Designing a nanobody against an aldehyde-activating protein

How does a binder grip a surface, made largely of loops, where an acidic side chain and polar backbone groups lie among methionines and aromatic rings? Covering greasy groups is generally favorable, but polar groups taken out of water need new partners. This site on an aldehyde-activating protein from Pseudomonadota poses that problem.

Target sequence: MTTQTYHGSCHCGQVRYEVDLDPAKLSGGKCNCSICRKTRNWSTSVQPGAFRLLSGEGAVTDYQFGTMSMHWPFCSRCGVRSYGHGDIPEMGGAFYSVQLACLDDIDDALLAAAPVTTCDGKGNDWMHPASPDQQKFL

Starting nanobody: QVQLQESGGGLVQPGGSLRLSCAASGSDISHLYMGWYRQAPGKQRELVAAITFGGGPNYADSVKGRFTISRDNAKNTVYLQMNSLKPEDTAVYYCTAIELEYLERYWGQGTQVTVSS

Here is the predicted structure of the unmutated complex.
């Protein structure tokens, strides 16, 4: 199975991008840490070469904190954070992350079949999943 | 706040070995990504090695096979074992820690490593 190009967007359409994903290897990550919980993160990560922003570069507010090594751009008009990116050398360098719920042309059956992994970042236990009760609301 | 203190630097001949230590205080390192950076004169600070909470190491290509990073959570200490040292390894070595929830980074004061024939 080879990679396919999918298209993602915010709600109002100002932010649009392409991402190359292998549907046979698709998985989604969630985390109970504060930023992920508040943004309802359900995402998959790719190498930078697999992501292309098509529009909306000037239409986002780019939320950053701490070392400013992670970017959470949300659409300035509709508020949707349809993708993110970062560069943390200790974690392997640069990456892009796309919200699976923001992909416009991916089959629902594929999303439903994608494994979900969770992380207990709030408990500072990044090697273990969130508790079963927490998973119900992530 | 996390305080980091390096030790173990010094002068060594090419082919020699040194073991750097980074003692942490103010927080338990079991929650932190730990790493070593180095900075040679006139160059930018560069990552040498990093280690995850679970002990998974990551190395710069220039040191793979010669350097080993490890952590001892009970002693709140991270180590860098440096073998087969070369003159190009000469630099100030800095311990670093990253807390991932809020992306806070801490640095030690640095320890000089000089490899000279």
């Amino acid at each position: 199975m080879t990679t396919q190009t999918y298209h993602g967007s915010c709600h109002c359409g100002q932010v649009r991008y392409e991402v190359d994903l292998d549907p046979a290897k698709l998985s989604g990550g969630k985390c109970n840490c504060s930023i992920c919980r508040k943004t309802r993160n359900w995402s998959t990560s790719v190498q930078p070469g697999a992501f292309r922003l098509l529009s909306g570069e000037g239409a986002v507010t780019d939320y950053q904190f701490g070392t400013m090594s992670m970017h959470w751009p949300f659409c300035s008009r509709c508020g949707v954070r349809s993708y993110g990116h970062g560069d943390i050398p200790e974690m392997g360098g640069a990456f892009y992350s796309v919200q699976l719920a923001c992909l416009d042309d991916i089959d629902d059956a594929l999303l439903a079949a994608a494994p979900v992994t969770t992380c207990d970042g709030k408990g500072n236990d990044w090697m273990h999943p969130a508790s079963p009760d927490q998973q119900k609301f992530l | 706040q996390v305080q980091l203190q390096e030790s173990g630097g010094g002068l060594v001949q090419p082919g020699g070995s040194l073991r750097l230590s980074c003692a942490a205080s103010g927080s338990d390192i079991s929650h932190l990504y730990m790493g070593w950076y180095r900075q040679a004169p006139g160059k930018q600070r560069e990552l040498v090695a990093a280690i995850t909470f679970g002990g998974g190491p990551n190395y710069a290509d220039s040191v793979k096979g010669r350097f080993t990073i490890s952590r001892d959570n009970a002693k709140n200490t991270v180590y860098l074992q440096m073998n087969s040292l070369k003159p190009e390894d000469t630099a100030v070595y800095y311990c670093t820690a990253i807390e991932l929830e809020y992306l806070e980074r801490y640095w030690g004061q640095g320890t000089q490593v000089t490899v000279s024939s």

Nothing here has been assayed: all structures and effects on binding are a model's predictions. Numbering is sequential along each chain, and residues are the nanobody's unless assigned to the target. Each variant is built from and compared with the template, the best design so far.

Problem: What follows from T52L in CDR2 and R105Y in CDR3?

Solution: The modelled interaction gets much weaker, and the nanobody cannot be reliably placed. Thr52 has no steady contact to lose, whereas Arg105 forms a salt bridge with target Glu90. Neutral tyrosine cannot replace that charge, a plausible cause.

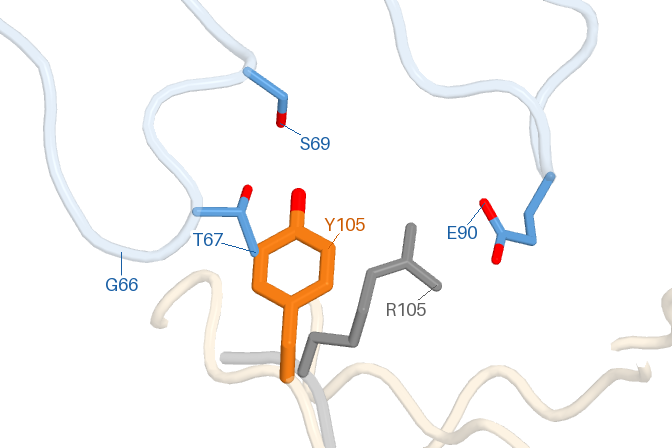
R105Y laid onto the template's pose near target Thr67 and Glu90, with the old side chain gray, the new orange and target residues blue. These views use one predicted model apiece and draw its polar contacts as dashes; some don't hold up in repeat predictions, and the text doesn't count them.

Problem: How do Y102I, L103T and R105H fare together in CDR3?

Solution: They leave the modelled interaction far weaker, with no dependable pose. Tyr102 only grazes the target, but Leu103 rests against target Phe65, Met70 and Trp72. Small, polar threonine probably covers that patch poorly, while mostly neutral histidine is unlikely to preserve the salt bridge.

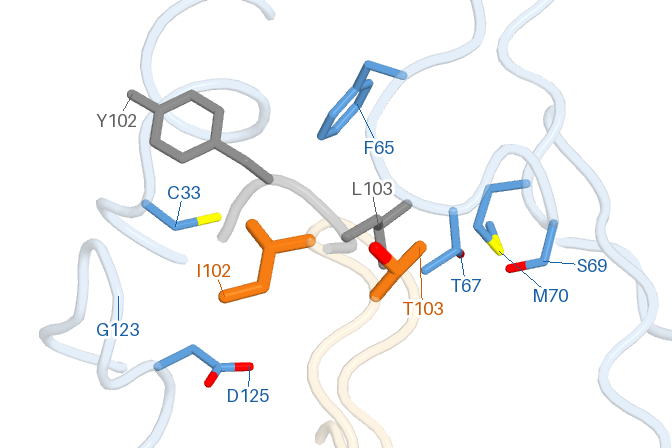
L103T and Y102I with target Phe65, Thr67 and Met70.

Problem: What do the CDR3 changes E101N and R105T do?

Solution: Again the modelled interaction gets much weaker, and placement is uncertain. In the template, Glu101 touches target Cys33 and hydrogen-bonds to target Ser34. Shorter, neutral side chains put both those contacts and the salt bridge at risk.

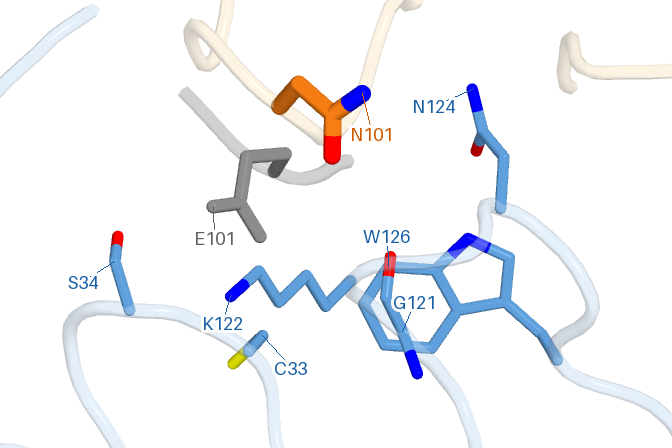
E101N laid onto the template's pose near target Cys33 and Ser34.

Problem: What about H31N in CDR1 with E101L in CDR3?

Solution: The modelled interaction is about unchanged. Asn31 loses histidine's contact with target Asn124. Leu101 lies against target Cys33 and Ser34 and hydrogen-bonds to that serine through its own backbone, suggesting that a charge here is dispensable.

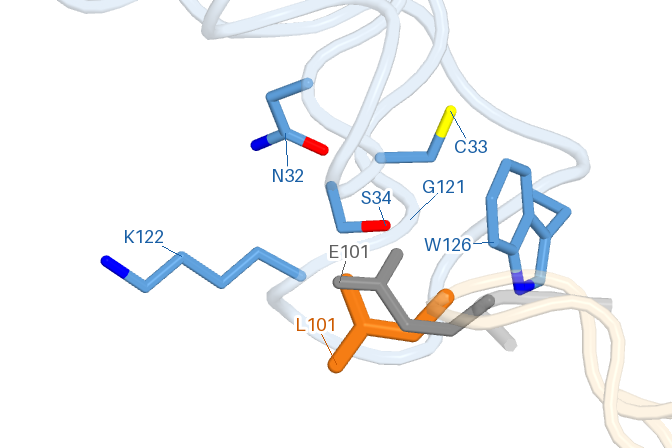
E101L with target Cys33, Ser34 and Trp126.

Problem: Suppose N58R in CDR2 joins L103T and R105H. What happens?

Solution: A far weaker modelled interaction results, without a reliable pose. Asn58 hydrogen-bonds to the backbone of target Pro89 in the template. The other changes recur from an earlier unfavorable variant, so arginine's own effect is unclear.

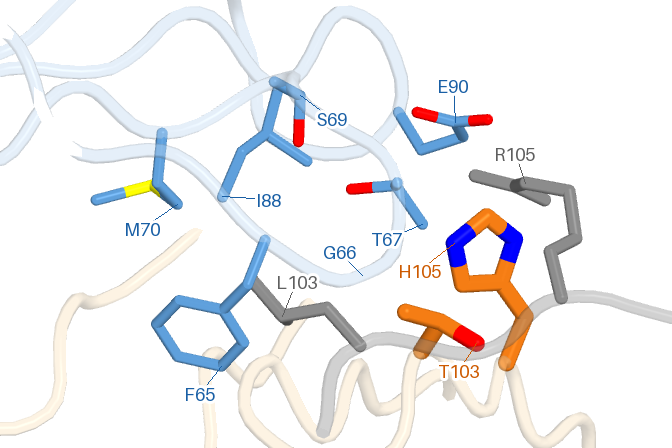
L103T and R105H with target Phe65, Met70 and Glu90.

Problem: How does the template respond to I98L and E101D in CDR3?

Solution: The modelled interaction gets stronger, and this variant becomes the template. Shorter Asp101 keeps the hydrogen bonds to target Ser34, while Leu98 only brushes target Glu90, against which isoleucine packs. Elsewhere, Tyr102 settles against target Ser34 and Asn58 bonds to the backbone of target Glu90. The gain may come from these neighboring adjustments, though neither change is isolated.

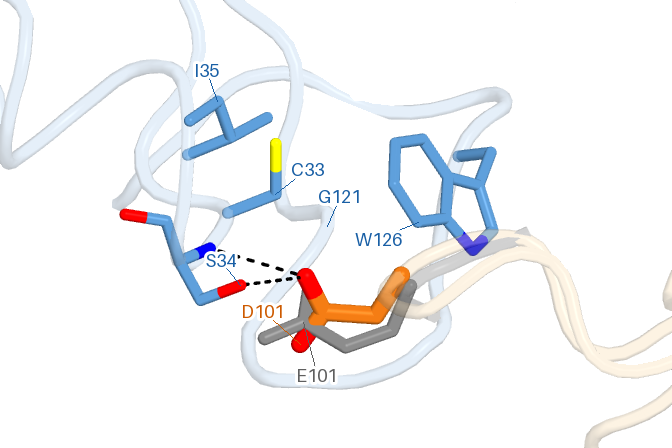
E101D with target Cys33, Ser34 and Ile35.

Problem: What comes of N58S with R105T?

Solution: The modelled interaction weakens sharply, and no trustworthy pose emerges. Both original residues hold target Glu90, Asn58 by its backbone and Arg105 by its charge. The shorter replacements probably cannot maintain that grip.

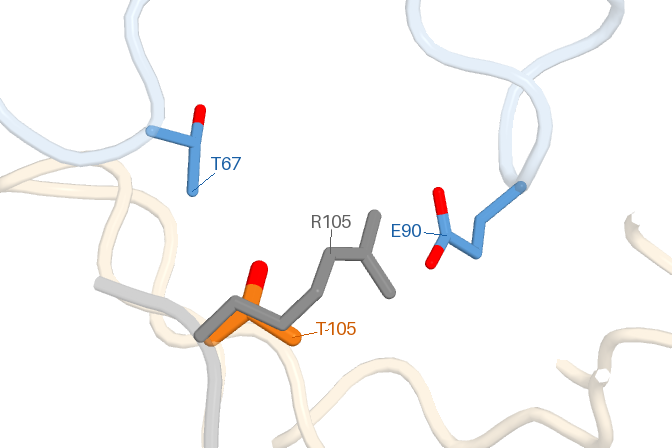
R105T with target Thr67 and Glu90.

Problem: What is the effect of L100S and L103D in CDR3?

Solution: This pair makes the modelled interaction much weaker and the pose uncertain. Leu100 covers target Trp126, and Leu103 covers target Phe65 and Met70. Serine offers little greasy surface, and aspartate is costly to bury, which likely explains the loss.

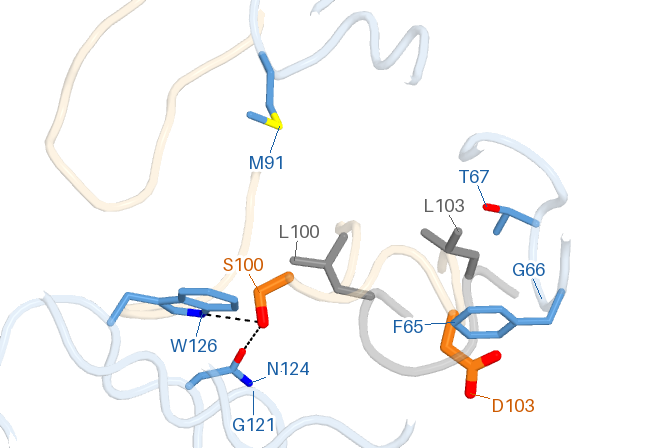
L103D and L100S with target Phe65, Met91 and Trp126.

Problem: Where do D101E and L103M lead?

Solution: The modelled interaction holds roughly steady, so the template stays. Glu101 still hydrogen-bonds to target Ser34. Met103 keeps leucine's contacts, including a backbone hydrogen bond with target Thr67, and also reaches target Ile88. Another sizeable hydrophobic residue appears acceptable here.

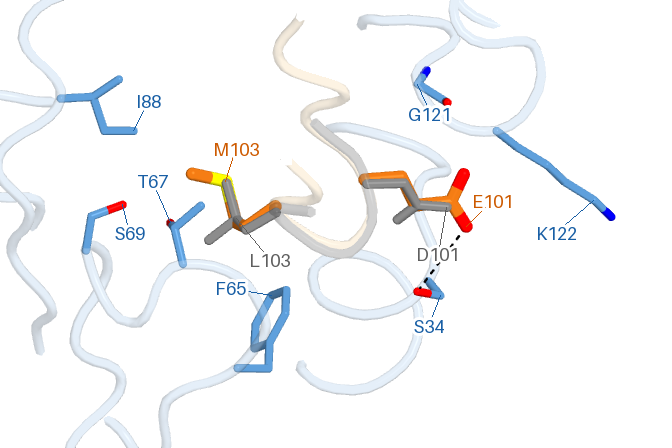
L103M and D101E with target Ser34, Phe65 and Ile88.

Problem: How does a variant with Y102T and R105K compare?

Solution: Its modelled interaction is far weaker, with no convincing placement. Lysine retains the positive charge but lacks arginine's reach and flat hydrogen-bonding group, which may matter to target Glu90. Removing the Tyr102 ring from target Ser34 could also be responsible.

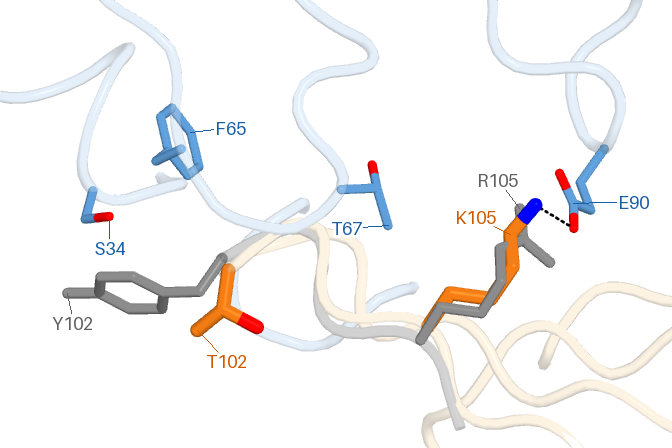
R105K and Y102T with target Ser34 and Glu90.

Problem: What do L32Y in CDR1, G54S in CDR2 and E104R in CDR3 produce?

Solution: A stronger modelled interaction, so all three enter the template. Ser54 touches target Met127, where glycine makes no steady contact, and Leu100 gains target Met91. Asn58 shifts its bond from target Glu90 to target Pro89. Positions 32 and 104 lack steady contacts before and after, leaving any contribution from them unexplained.

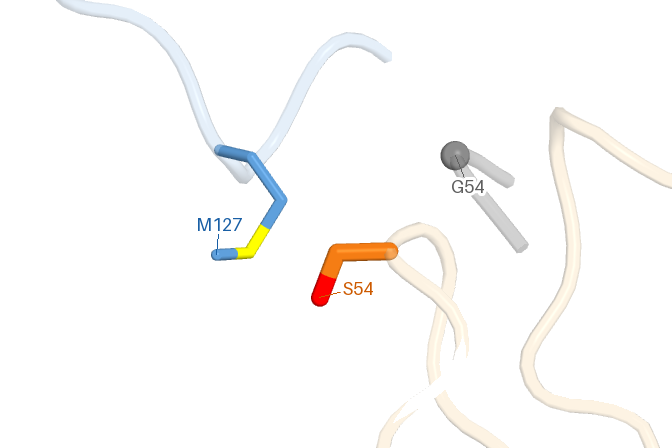
G54S with target Met127.

Problem: What happens with Y33K in CDR1 and L98F?

Solution: The modelled interaction becomes much weaker, and the pose is unresolved. Tyr33 lies against target Glu90 and Met91, with Leu98 also near that glutamate. Lysine may pack poorly despite its complementary charge, or phenylalanine may crowd the site.

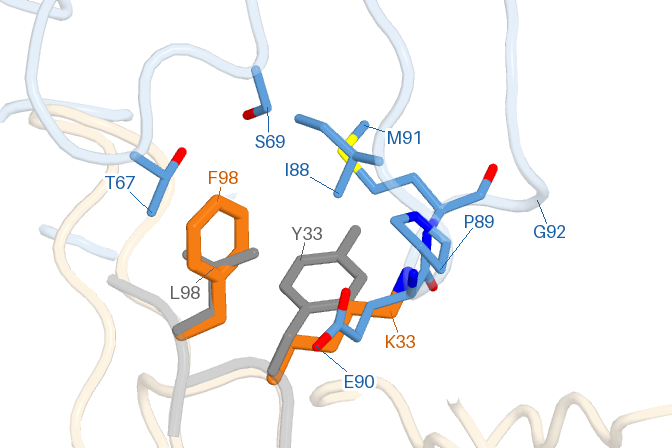
Y33K and L98F laid onto the template's pose near target Ile88, Glu90 and Met91.

Problem: What happens with Y33I and T52L?

Solution: The modelled interaction gets much stronger, and both changes join the template. Ile33 keeps tyrosine's contacts with target Glu90 and Met91, while Leu52 just skims that glutamate. Asn58 regains its bond to the backbone of target Glu90, and Arg105 now leans on target Thr67. Compact isoleucine may allow closer seating, but the credit belongs to the pair. T52L's presence here also points to R105Y as the first variant's likelier liability.

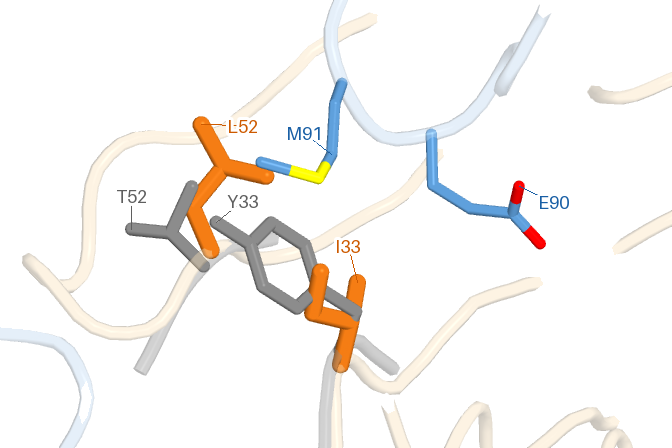
Y33I and T52L with target Glu90 and Met91.

Problem: How do F53P in CDR2 and L98I fare?

Solution: They make the modelled interaction weaker. Phe53 covers target Trp126 and Met127, whereas proline meets target Asn124 instead. Ile98 lacks leucine's contact with target Glu90, and His31, Ile33 and Ser54 also lose packing. New hydrogen bonds to target Asn124 and Asp125 apparently do not compensate.

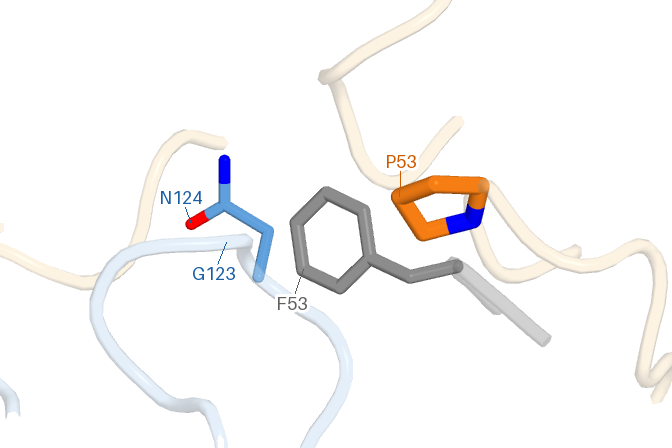
F53P near target Gly123 and Asn124, with the template laid onto the new pose.

Problem: What results from D101S with R105H?

Solution: The modelled interaction weakens greatly, and the nanobody sits differently. Ser101 grazes target Ser45, Val46 and Gln47, while His105 meets target Thr117, Trp126 and Met127. The old bonds to target Ser34 and Glu90 probably help set the template's orientation.

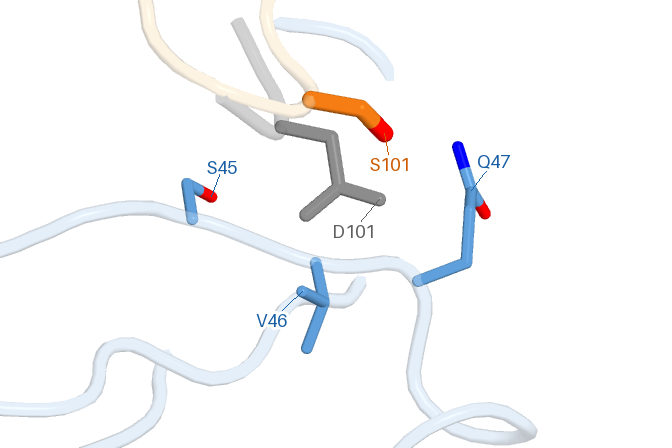
D101S near target Ser45, Val46 and Gln47, with the template laid onto the new pose.

Problem: What about A50P in CDR2 with L98V?

Solution: Here the modelled interaction is much weaker. Pro50 retains alanine's contact with target Glu90, but smaller Val98 scarcely reaches it. Asn58 loses its bond to that residue's backbone, and Arg105 leaves target Thr67. Backbone strain from proline or looser packing from valine could be responsible.

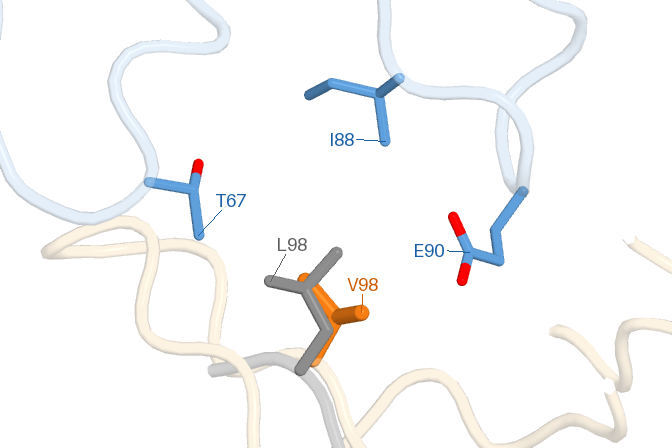
L98V with target Thr67, Ile88 and Glu90.

Problem: What do S54G and the CDR3 changes E99L and Y102N do?

Solution: The modelled interaction gets far weaker, with no secure pose. The side chains touching target Met127 (Ser54) and target Ser34 (Tyr102) are replaced, which may explain it. Glu99 has no steady target contact, though it might influence loop shape.

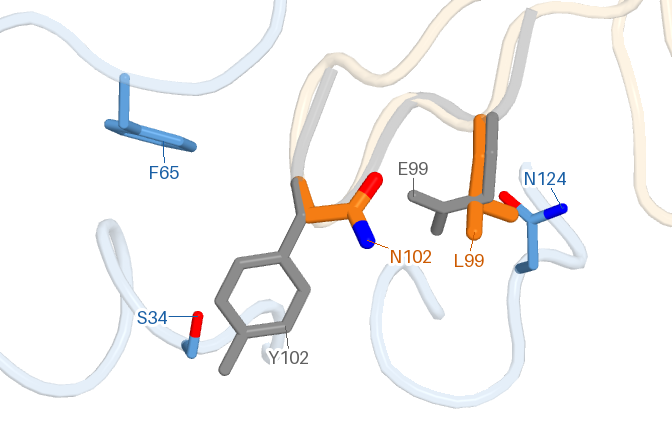
Y102N and E99L with target Ser34, Phe65 and Asn124.

The best design carries L32Y, Y33I, T52L, G54S, I98L, E101D and E104R. Its interface is confidently predicted, and its modelled interaction is much stronger than the starting nanobody's.

Final sequence: QVQLQESGGGLVQPGGSLRLSCAASGSDISHYIMGWYRQAPGKQRELVAAILFSGGPNYADSVKGRFTISRDNAKNTVYLQMNSLKPEDTAVYYCTALELDYLRRYWGQGTQVTVSS

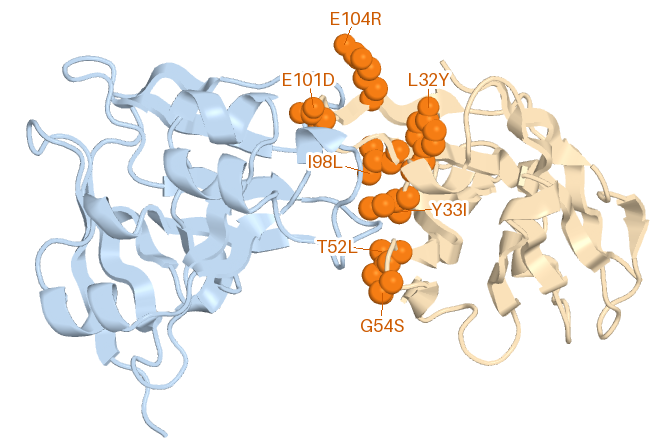
The whole final complex, with the target pale blue, the nanobody pale orange and side chains that differ from the start as orange spheres.

The predictions favor a binder that surrounds target Glu90. Arg105 supplies a salt bridge, framework Tyr37 and Asn58 supply hydrogen bonds, and Ile33, Leu47, Ala50 and Leu98 provide aliphatic packing. The target's greasy patches call for sizeable hydrophobic partners: Phe53 for target Trp126 and Met127, Leu100 for target Met91 and Trp126, and leucine or methionine at 103 for target Phe65 and Met70. Position 101 appears more permissive where hydrogen bonding to target Ser34 survives, and His31, Ser54 and Tyr102 add further packing.

The predictions disfavor polar residues at 100 and 103, proline at 50 or 53, and above all replacing Arg105, since every variant lacking it has a much weaker modelled interaction. Because changes always come in groups, these preferences remain inferences.